# Substitutions in a minibinder against bacterial GlcG

The binder covered a patch of the bacterial protein GlcG made up of a β-strand, the loops at either end of it and a neighboring helical face. All structures and effects on binding described here were computed, and none was tested experimentally.

Target sequence: MNFSLATATTIAQETLLHGQRSGAAPLAVAVLDGGGHPIALMRSDGAGFLRTDIATAKAWGALGMGEPSAQLAIRAQKNPEFFTSLAQVSGGRIALAAGGVLCQGVNGEILGAVGVSGDTADADERCAIAGIQAAGLTAIGGPR

Starting binder, 64 residues: DADDVTVRYDGDRPYFVARLPGIDLVELFYELGTPDTPAVDAEVRELIRPAARRAERAAAEARR

Predicted structure:
């Protein structure tokens, strides 16, 4: 199944709604397709303008490396030299904190990713997971 | 409804830009090959309506 604009919009809206209902700080959410291109970006009132870029970078890095940004953050702590080089190679397009979650379709394919920024990294990730699940899809987040 | 709605371009890729109550930035990117017509614009505007209104419309569709 392709990531439709309607599905991506639902994911973004449900992500922000989950943040609101759970008392999170204002969030930005980015939904990217499998090629790392934006489909839907949304920012709640009060989120800083940079939060949209950070959310995008979490999702982009997750897609580019094939694992949730929570896992990338863990790896970066263990191998900072590689991840410093990765920042240069990517042109600064990767954010190494939880909140970038891969979205898996019903056939197991990776459809894209969702990135969230605005609260703690764990809260960001929970909101992304909630949005993906509200659209009926499987979220691939970091270790619990 | 959206108060400040425009279509912008990222290279040749059009995207819908809006603001909603409580959401000061919405950017929705058209799929490649999607025609830039008033009908497509209206459909995109419907996508950003509150979730409750979308749920009401889905229920109406199920009854058809």
């Amino acid at each position: 199944m392709n990531f439709s604009l309607a599905t991506a919009t639902t994911i973004a809206q449900e992500t922000l709604l989950h943040g609101q209902r759970s008392g999170a700080a204002p969030l930005a959410v980015a939904v990217l397709d499998g090629g790392g291109h934006p489909i839907a970006l949304m920012r709640s009132d009060g989120a800083g303008f940079l939060r949209t870029d950070i959310a995008t970078a979490k999702a982009w890095g997750a897609l580019g490396m094939g694992e949730p940004s929570a896992q990338l953050a863990i790896r970066a702590q263990k191998n900072p030299e590689f991840f410093t080089s990765l920042a240069q190679v990517s042109g600064g397009r990767i954010a190494l904190a939880a909140g970038g979650v891969l979205c898996q379709g019903v056939n197991g394919e990776i459809l894209g990713a969702v990135g969230v920024s605005g609260d703690t990294a764990d809260a960001d990730e929970r909101c992304a997971i909630a949005g993906i699940q509200a659209a009926g899809l499987t979220a691939i987040g970091g270790p619990r | 409804d959206a108060d400040d709605v425009t279509v912008r371009y990222d290279g040749d890729r059009p995207y819908f830009v809006a603001r909603l109550p409580g959401i000061d930035l919405v950017e929705l990117f058209y799929e490649l090959g999607t025609p830039d017509t008033p009908a497509v614009d209206a459909e995109v505007r419907e996508l950003i309506r509150p979730a409750a209104r979308r749920a009401e419309r889905a229920a109406a569709e199920a009854r058809r």

In the starting model, the binder's third strand paired with target residues Ile39 to Arg43, while its helix reached target Leu5, Ala6 and Gln13. Each trial altered the running best, initially the starting binder, and substitutions were carried forward only when predicted binding improved.

## 1. D24E+E27D+E31M

Of the two, the running best and the D24E+E27D+E31M variant, the running best was predicted to be by far the better binder. Binder Asp24 had formed a salt bridge with target Arg43, Glu27 had paired with target Leu41, and Glu31 had no stable contact. The variant could not be placed reliably, leaving the responsible substitution unidentified.

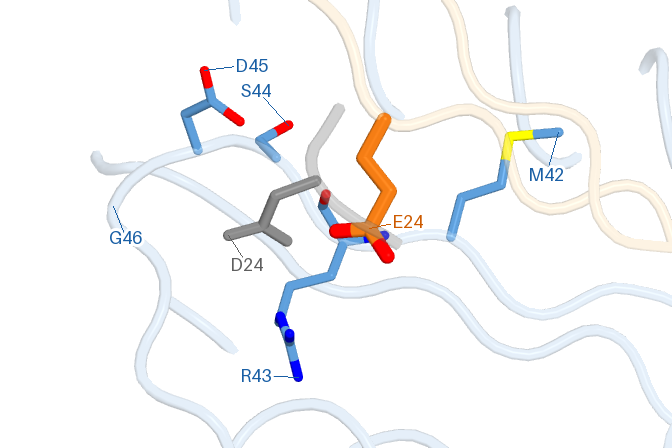
D24E is overlaid on the earlier pose near target Arg43, Ser44 and Asp45, with the old side chain gray, the new one orange and target residues blue. Throughout, dashed lines are the polar contacts of just the one model drawn; some don't hold up in repeat predictions, and the text doesn't count them.

## 2. R13E

Carrying R13E, the binder was impaired in predicted binding relative to the running best. Arg13, on the binder's second strand, had hydrogen-bonded to the backbone of target Pro38, whereas glutamate made no lasting contact. A carboxylate cannot donate a hydrogen bond to a backbone carbonyl, which probably explained the loss.

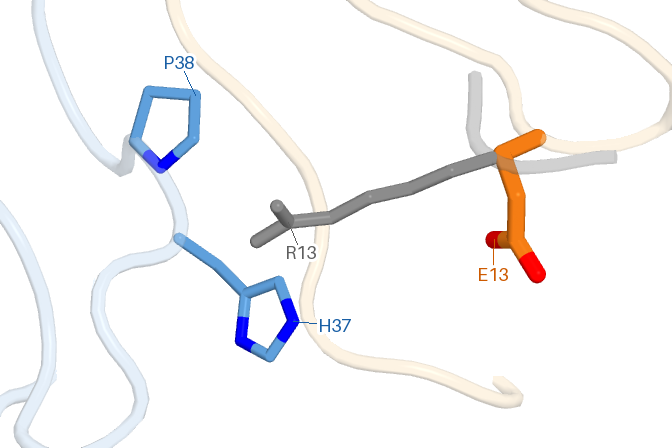
R13E is shown beside target His37 and Pro38.

## 3. D24E+L25N+L32P

D24E+L25N+L32P pushed predicted binding upward, and the variant became the running best. Binder Glu24 kept the Arg43 salt bridge and backbone bonds, and its longer side chain now lay against target Arg43 and Ser44 as well as Asp45. Asn25 preserved leucine's contacts with Arg43, and position 32 stayed off the interface.

Elsewhere, binder Ile23 reached target Met42, Tyr30 met target Leu5, and Glu61 formed a salt bridge with target Arg21. The broader interface plausibly helped, although no single substitution could be credited.

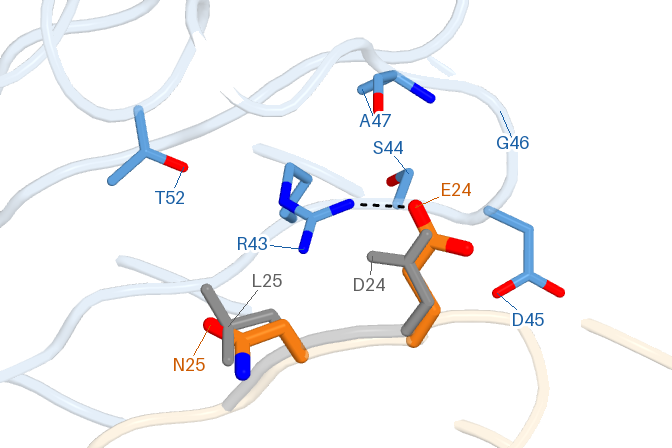
D24E and L25N are shown near target Arg43, Ser44, Asp45 and Thr52.

## 4. N25P

Carrying N25P, the binder was predicted to bind far worse than the running best. Binder Asn25 had paired with the backbone of target Arg43, and the variant had no dependable binding position. Proline lacks an amide hydrogen and restricts the backbone, so it probably disrupted the strand pairing.

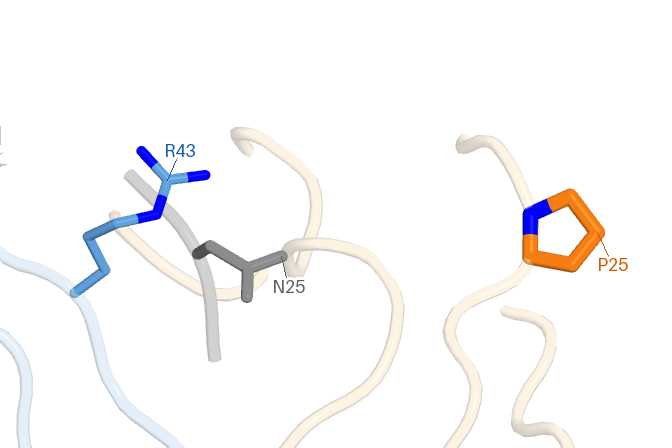
N25P is overlaid on the earlier pose beside target Arg43.

## 5. G22K

If G22K were made, binding would probably be severely compromised. Gly22, in the loop before the binder's third strand, had shared a backbone hydrogen bond with target Asp45. With lysine, no convincing complex emerged, despite the acidic neighbor. The loop may have needed a conformation that only glycine adopts easily.

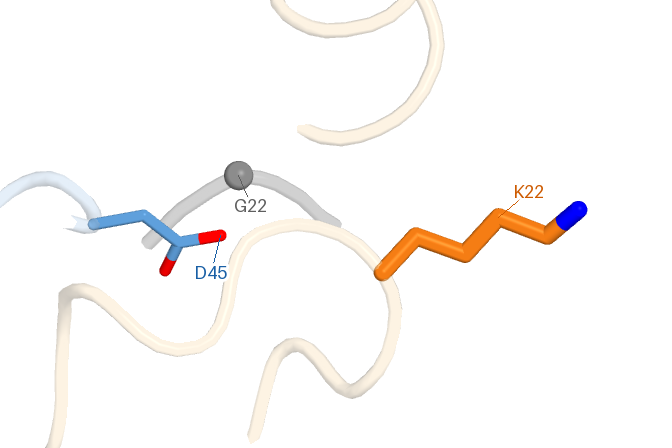
G22K is overlaid on the earlier pose beside target Asp45.

## 6. R13A

The predicted affinity of the R13A variant came out far behind that of the running best. The hydrogen bond to target Pro38 disappeared, as did the contact between binder Ile23 and target Met42. Since alanine and glutamate both cost the Pro38 bond, arginine's long, hydrogen-donating side chain appeared to anchor this end of the interface.

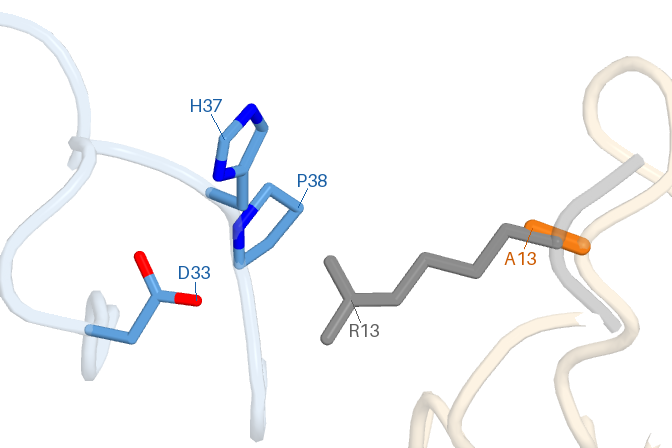
R13A is shown near target Asp33, His37 and Pro38.

## 7. N25F

Between the running best and the N25F variant, the better predicted binder was the running best. Binder Phe25 maintained the Arg43 contacts and also reached target Thr52. However, binder Ile23 lost target Met42, and Glu24 no longer nestled against target Ser44 and Asp45. The ring seemed to gain its contact by displacing its neighbors.

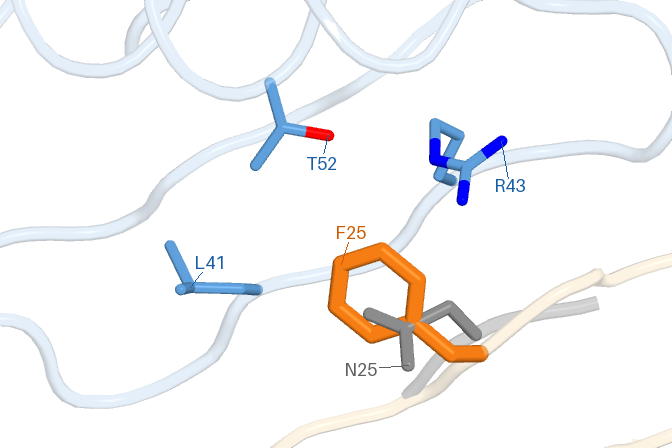
N25F is shown with target Leu41, Arg43 and Thr52.

## 8. R13A+L28D

With R13A+L28D, predicted binding was greatly impaired relative to the running best. Binder Arg13 had bonded to target Pro38, and Leu28 had rested on target Leu5 and Ala40. The variant's placement was uncertain. Aspartate should suit that nonpolar patch poorly, but R13A alone had already caused a large decline.

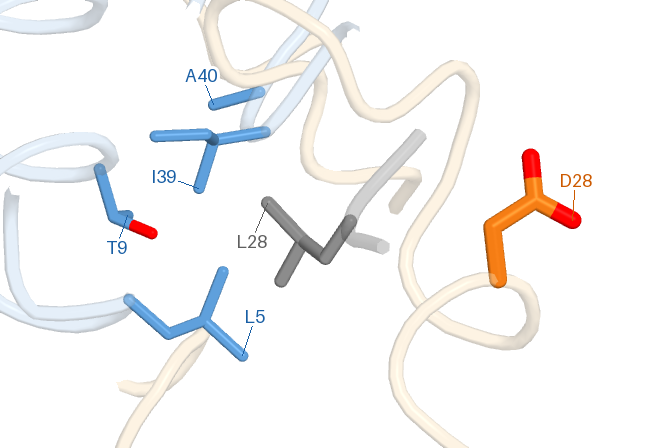
L28D is overlaid on the earlier pose near target Leu5, Thr9, Ile39 and Ala40.

## 9. L20Y+G22K+F29I

L20Y+G22K+F29I drove predicted binding sharply downward. Binder Leu20 had only grazed target Gln13, Gly22 had bonded to target Asp45, and Phe29 had covered target Pro38, Ile39 and Leu41. No reliable arrangement remained. Isoleucine offers less surface than an aromatic ring, but G22K could have accounted for the result alone.

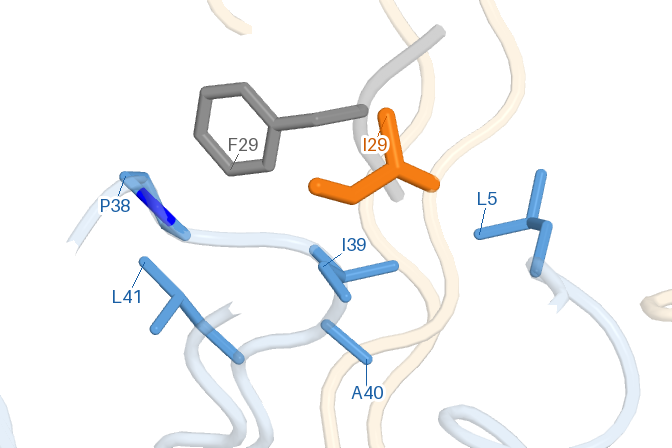
F29I is overlaid on the earlier pose near target Pro38, Ile39 and Leu41.

## 10. E24D+V26T

Carrying E24D+V26T, the binder was expected to bind much worse than the running best. Binder Glu24 had spanned target Arg43 to Asp45, and Val26 had leaned on target Met42. The variant found no well-defined position. Because the starting design had accommodated Asp24, threonine's hydroxyl beside the nonpolar methionine was a plausible, though unisolated, cause.

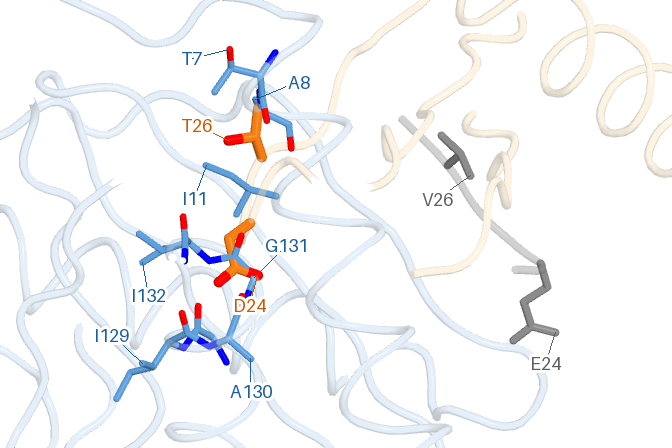
E24D and V26T are overlaid on the earlier pose, with target Thr7, Ala8, Ile11 and Ala128 to Gln133 drawn.

## 11. I23R+E24D+A51G

Were I23R+E24D+A51G made, binding would probably be badly compromised. Binder Ile23 had contacted target Leu16 and Met42, Glu24 had bridged to target Arg43, and Ala51 had a backbone hydrogen bond with target Gln13. The modeled complex became unreliable. A charge on the nonpolar patch, a shorter acid or a helix loosened by glycine could each have contributed.

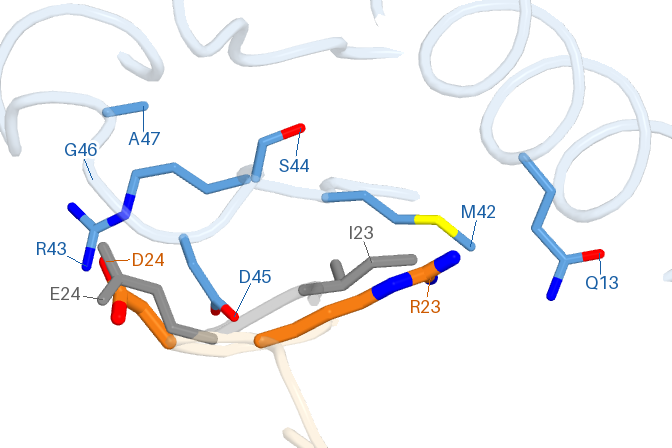
E24D and I23R are shown with target Gln13 and Met42 to Ala47.

## 12. E27D+A55S

Set against the running best, the E27D+A55S variant came out behind in computed affinity. Binder Asp27 retained the backbone bond and side-chain contact with target Leu41, while Ser55 lost alanine's faint contact with target Gln13. These small differences explained little, although aspartate generally favors strands less than glutamate does, and serine favors helices less than alanine.

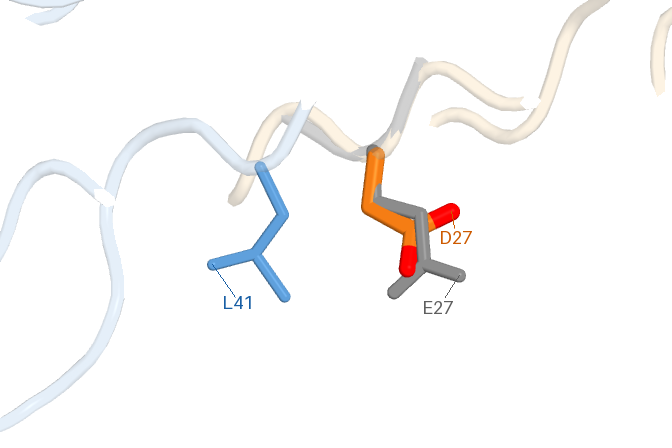
E27D is shown beside target Leu41.

## 13. E24I+L28A+A55S

Of the running best and the E24I+L28A+A55S variant, the former was much the stronger predicted binder. The variant could not be positioned with confidence. Isoleucine could not reproduce binder Glu24's salt bridge to target Arg43, and alanine offered less bulk than Leu28 against target Leu5 and Ala40. Binder Ala55 had only brushed target Gln13. The individual effects remained unresolved.

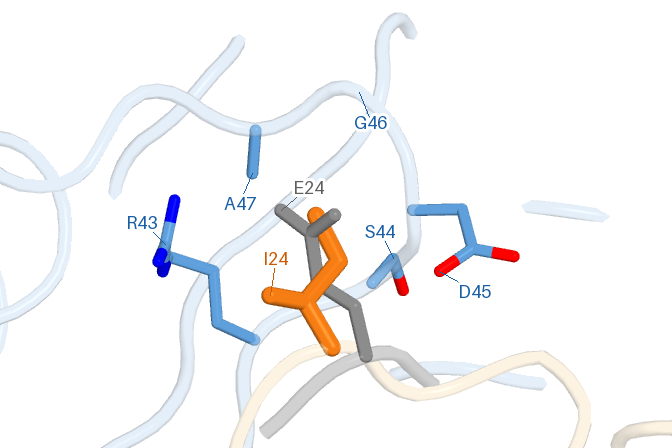
E24I is shown near target Arg43, Ser44 and Asp45.

## 14. R13L+E27L+L28N

Carrying R13L+E27L+L28N, the binder was heavily impaired in modeled binding compared with the running best. No trustworthy complex was obtained. Leucine lacked the donor groups that binder Arg13 had offered target Pro38, and Asn28 put a polar group where leucine had met target Leu5 and Ala40. Either could have mattered, as could replacing binder Glu27 opposite target Leu41.

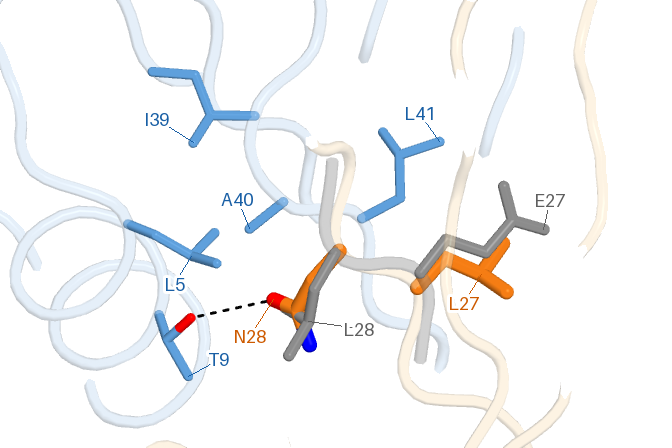
L28N and E27L are shown with target Leu5, Thr9, Ile39, Ala40 and Leu41.

## 15. E27L

E27L by itself pushed predicted binding downward. Binder Leu27 kept both contacts with target Leu41, while Glu24 lost touch with target Ser44. A more hydrophobic side chain thus brought no benefit beside Leu41, and the contacts offered only a partial explanation for the decline.

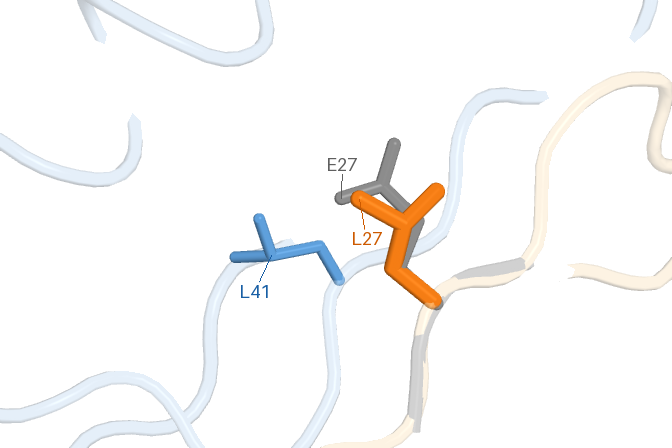
E27L is shown beside target Leu41.

## 16. R57A+A59L

Carrying R57A+A59L, the binder was predicted to bind better than the running best, which it replaced. Neither helix position had made a persistent target contact. Afterward, binder Leu59 lightly touched target Gln20 and Ala62 settled against it, while Ala57 stayed clear. The end of the helix may have seated more closely, but the two substitutions were not separated.

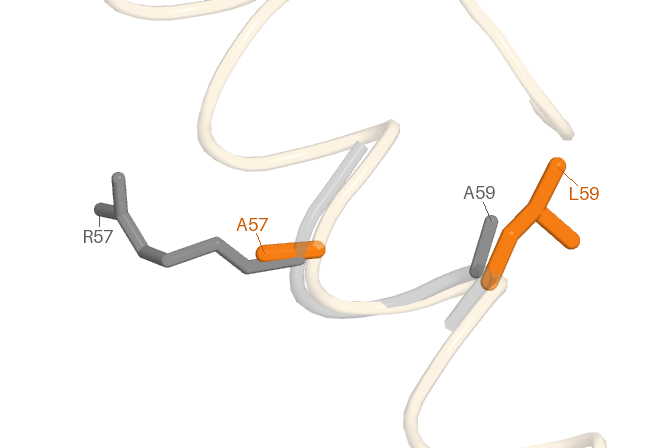
A59L and R57A are shown with no target residue close enough to be drawn.

## 17. Y30R

If Y30R were made, binding would probably be improved, and the substitution was carried forward. Tyr30, in the loop after the binder's third strand, no longer had a consistent target contact by this stage. Arginine made only a glancing one with target Leu5, too little to explain the gain.

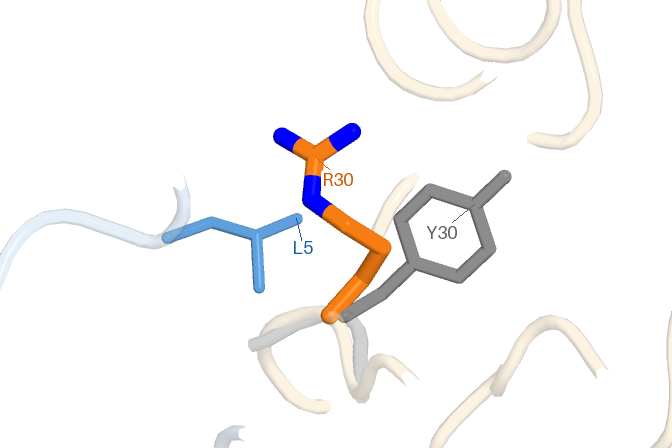
Y30R is shown near target Leu5.

## 18. E24G+E31I+E61Y

The predicted affinity of the E24G+E31I+E61Y variant fell far behind that of the running best. Its position on the target was poorly defined. The substitutions removed both acids that had formed salt bridges, binder Glu24 with target Arg43 and Glu61 with target Arg21, whereas Glu31 had no regular partner. Those losses were a likely cause, possibly compounded by glycine's flexibility in the strand.

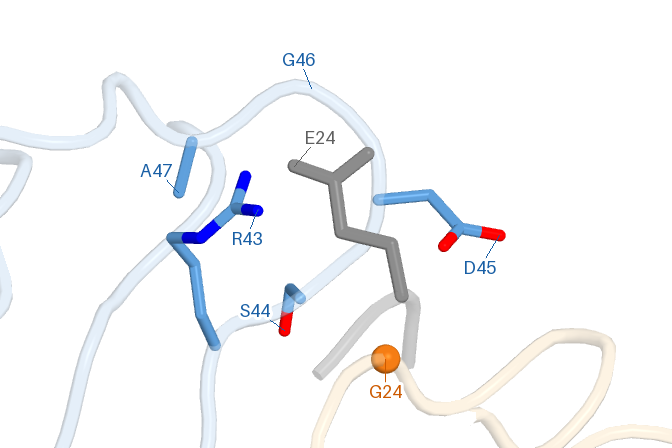
E24G is shown near target Arg43, Ser44 and Asp45.

## 19. D36L

Of the two, the running best and the D36L variant, the better predicted binder was the variant, and D36L was retained. This binder loop position had no sustained target contact with either side chain. The contacts did not explain the improvement, which may have arisen within the binder itself.

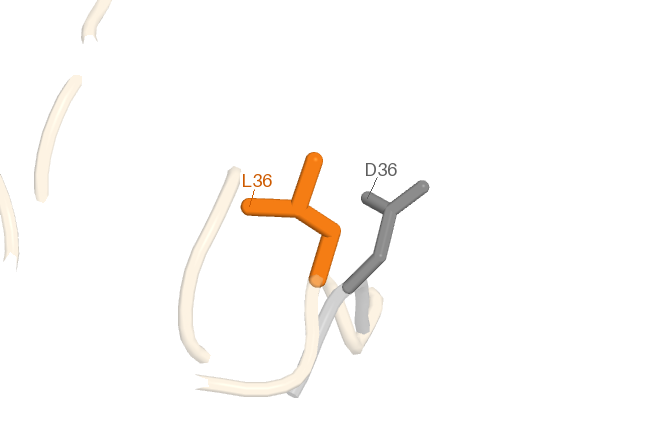
D36L is shown with no target residue close enough to be drawn.

## The best design and what GlcG favored

The best design combined D24E+L25N+Y30R+L32P+D36L+R57A+A59L. It had a confidently modeled interface and was predicted to bind far better than the starting binder.

Final sequence: DADDVTVRYDGDRPYFVARLPGIENVELFREPGTPLTPAVDAEVRELIRPAARRAEAALAEARR

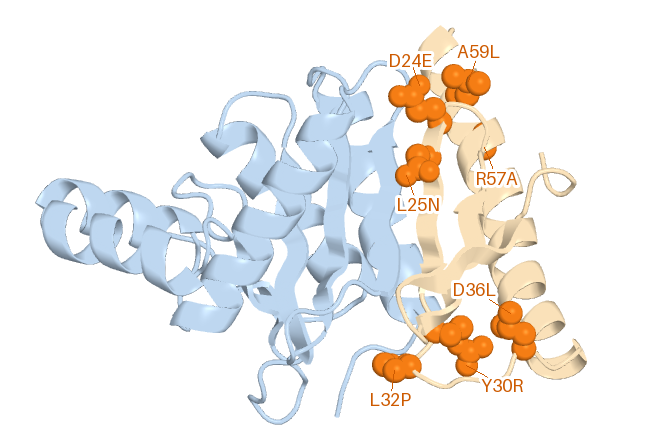
The whole final complex is shown with the target pale blue, the binder pale orange and the side chains that differ from the start as orange spheres.

The predictions favored a binder strand paired with target Ile39, Leu41 and Arg43. Single substitutions supported binder Arg13 as a donor to target Pro38, Gly22 beside target Asp45, and Glu27 over leucine opposite target Leu41. Position 25 accommodated leucine or asparagine, whereas phenylalanine and especially proline were disfavored.

Evidence for the remaining positions came from modeled contacts and combined substitutions, and was less direct. It favored an acid at binder position 24, glutamate in the best design, facing target Arg43. Nonpolar side chains appeared to suit binder Ile23 and Val26 at target Met42, Leu28 and Leu47 around target Leu5, and Phe29 over target Pro38, Ile39 and Leu41. Along the binder's helix, Ala51 and Arg54 bonded to target Gln13, Ala58 and Ala62 met target Gln20, and Glu61 paired with target Arg21.

Overall, the predictions favored preserving this core and varying its periphery, while avoiding interrupted strand pairing, lost salt bridges and polar groups on the nonpolar patches.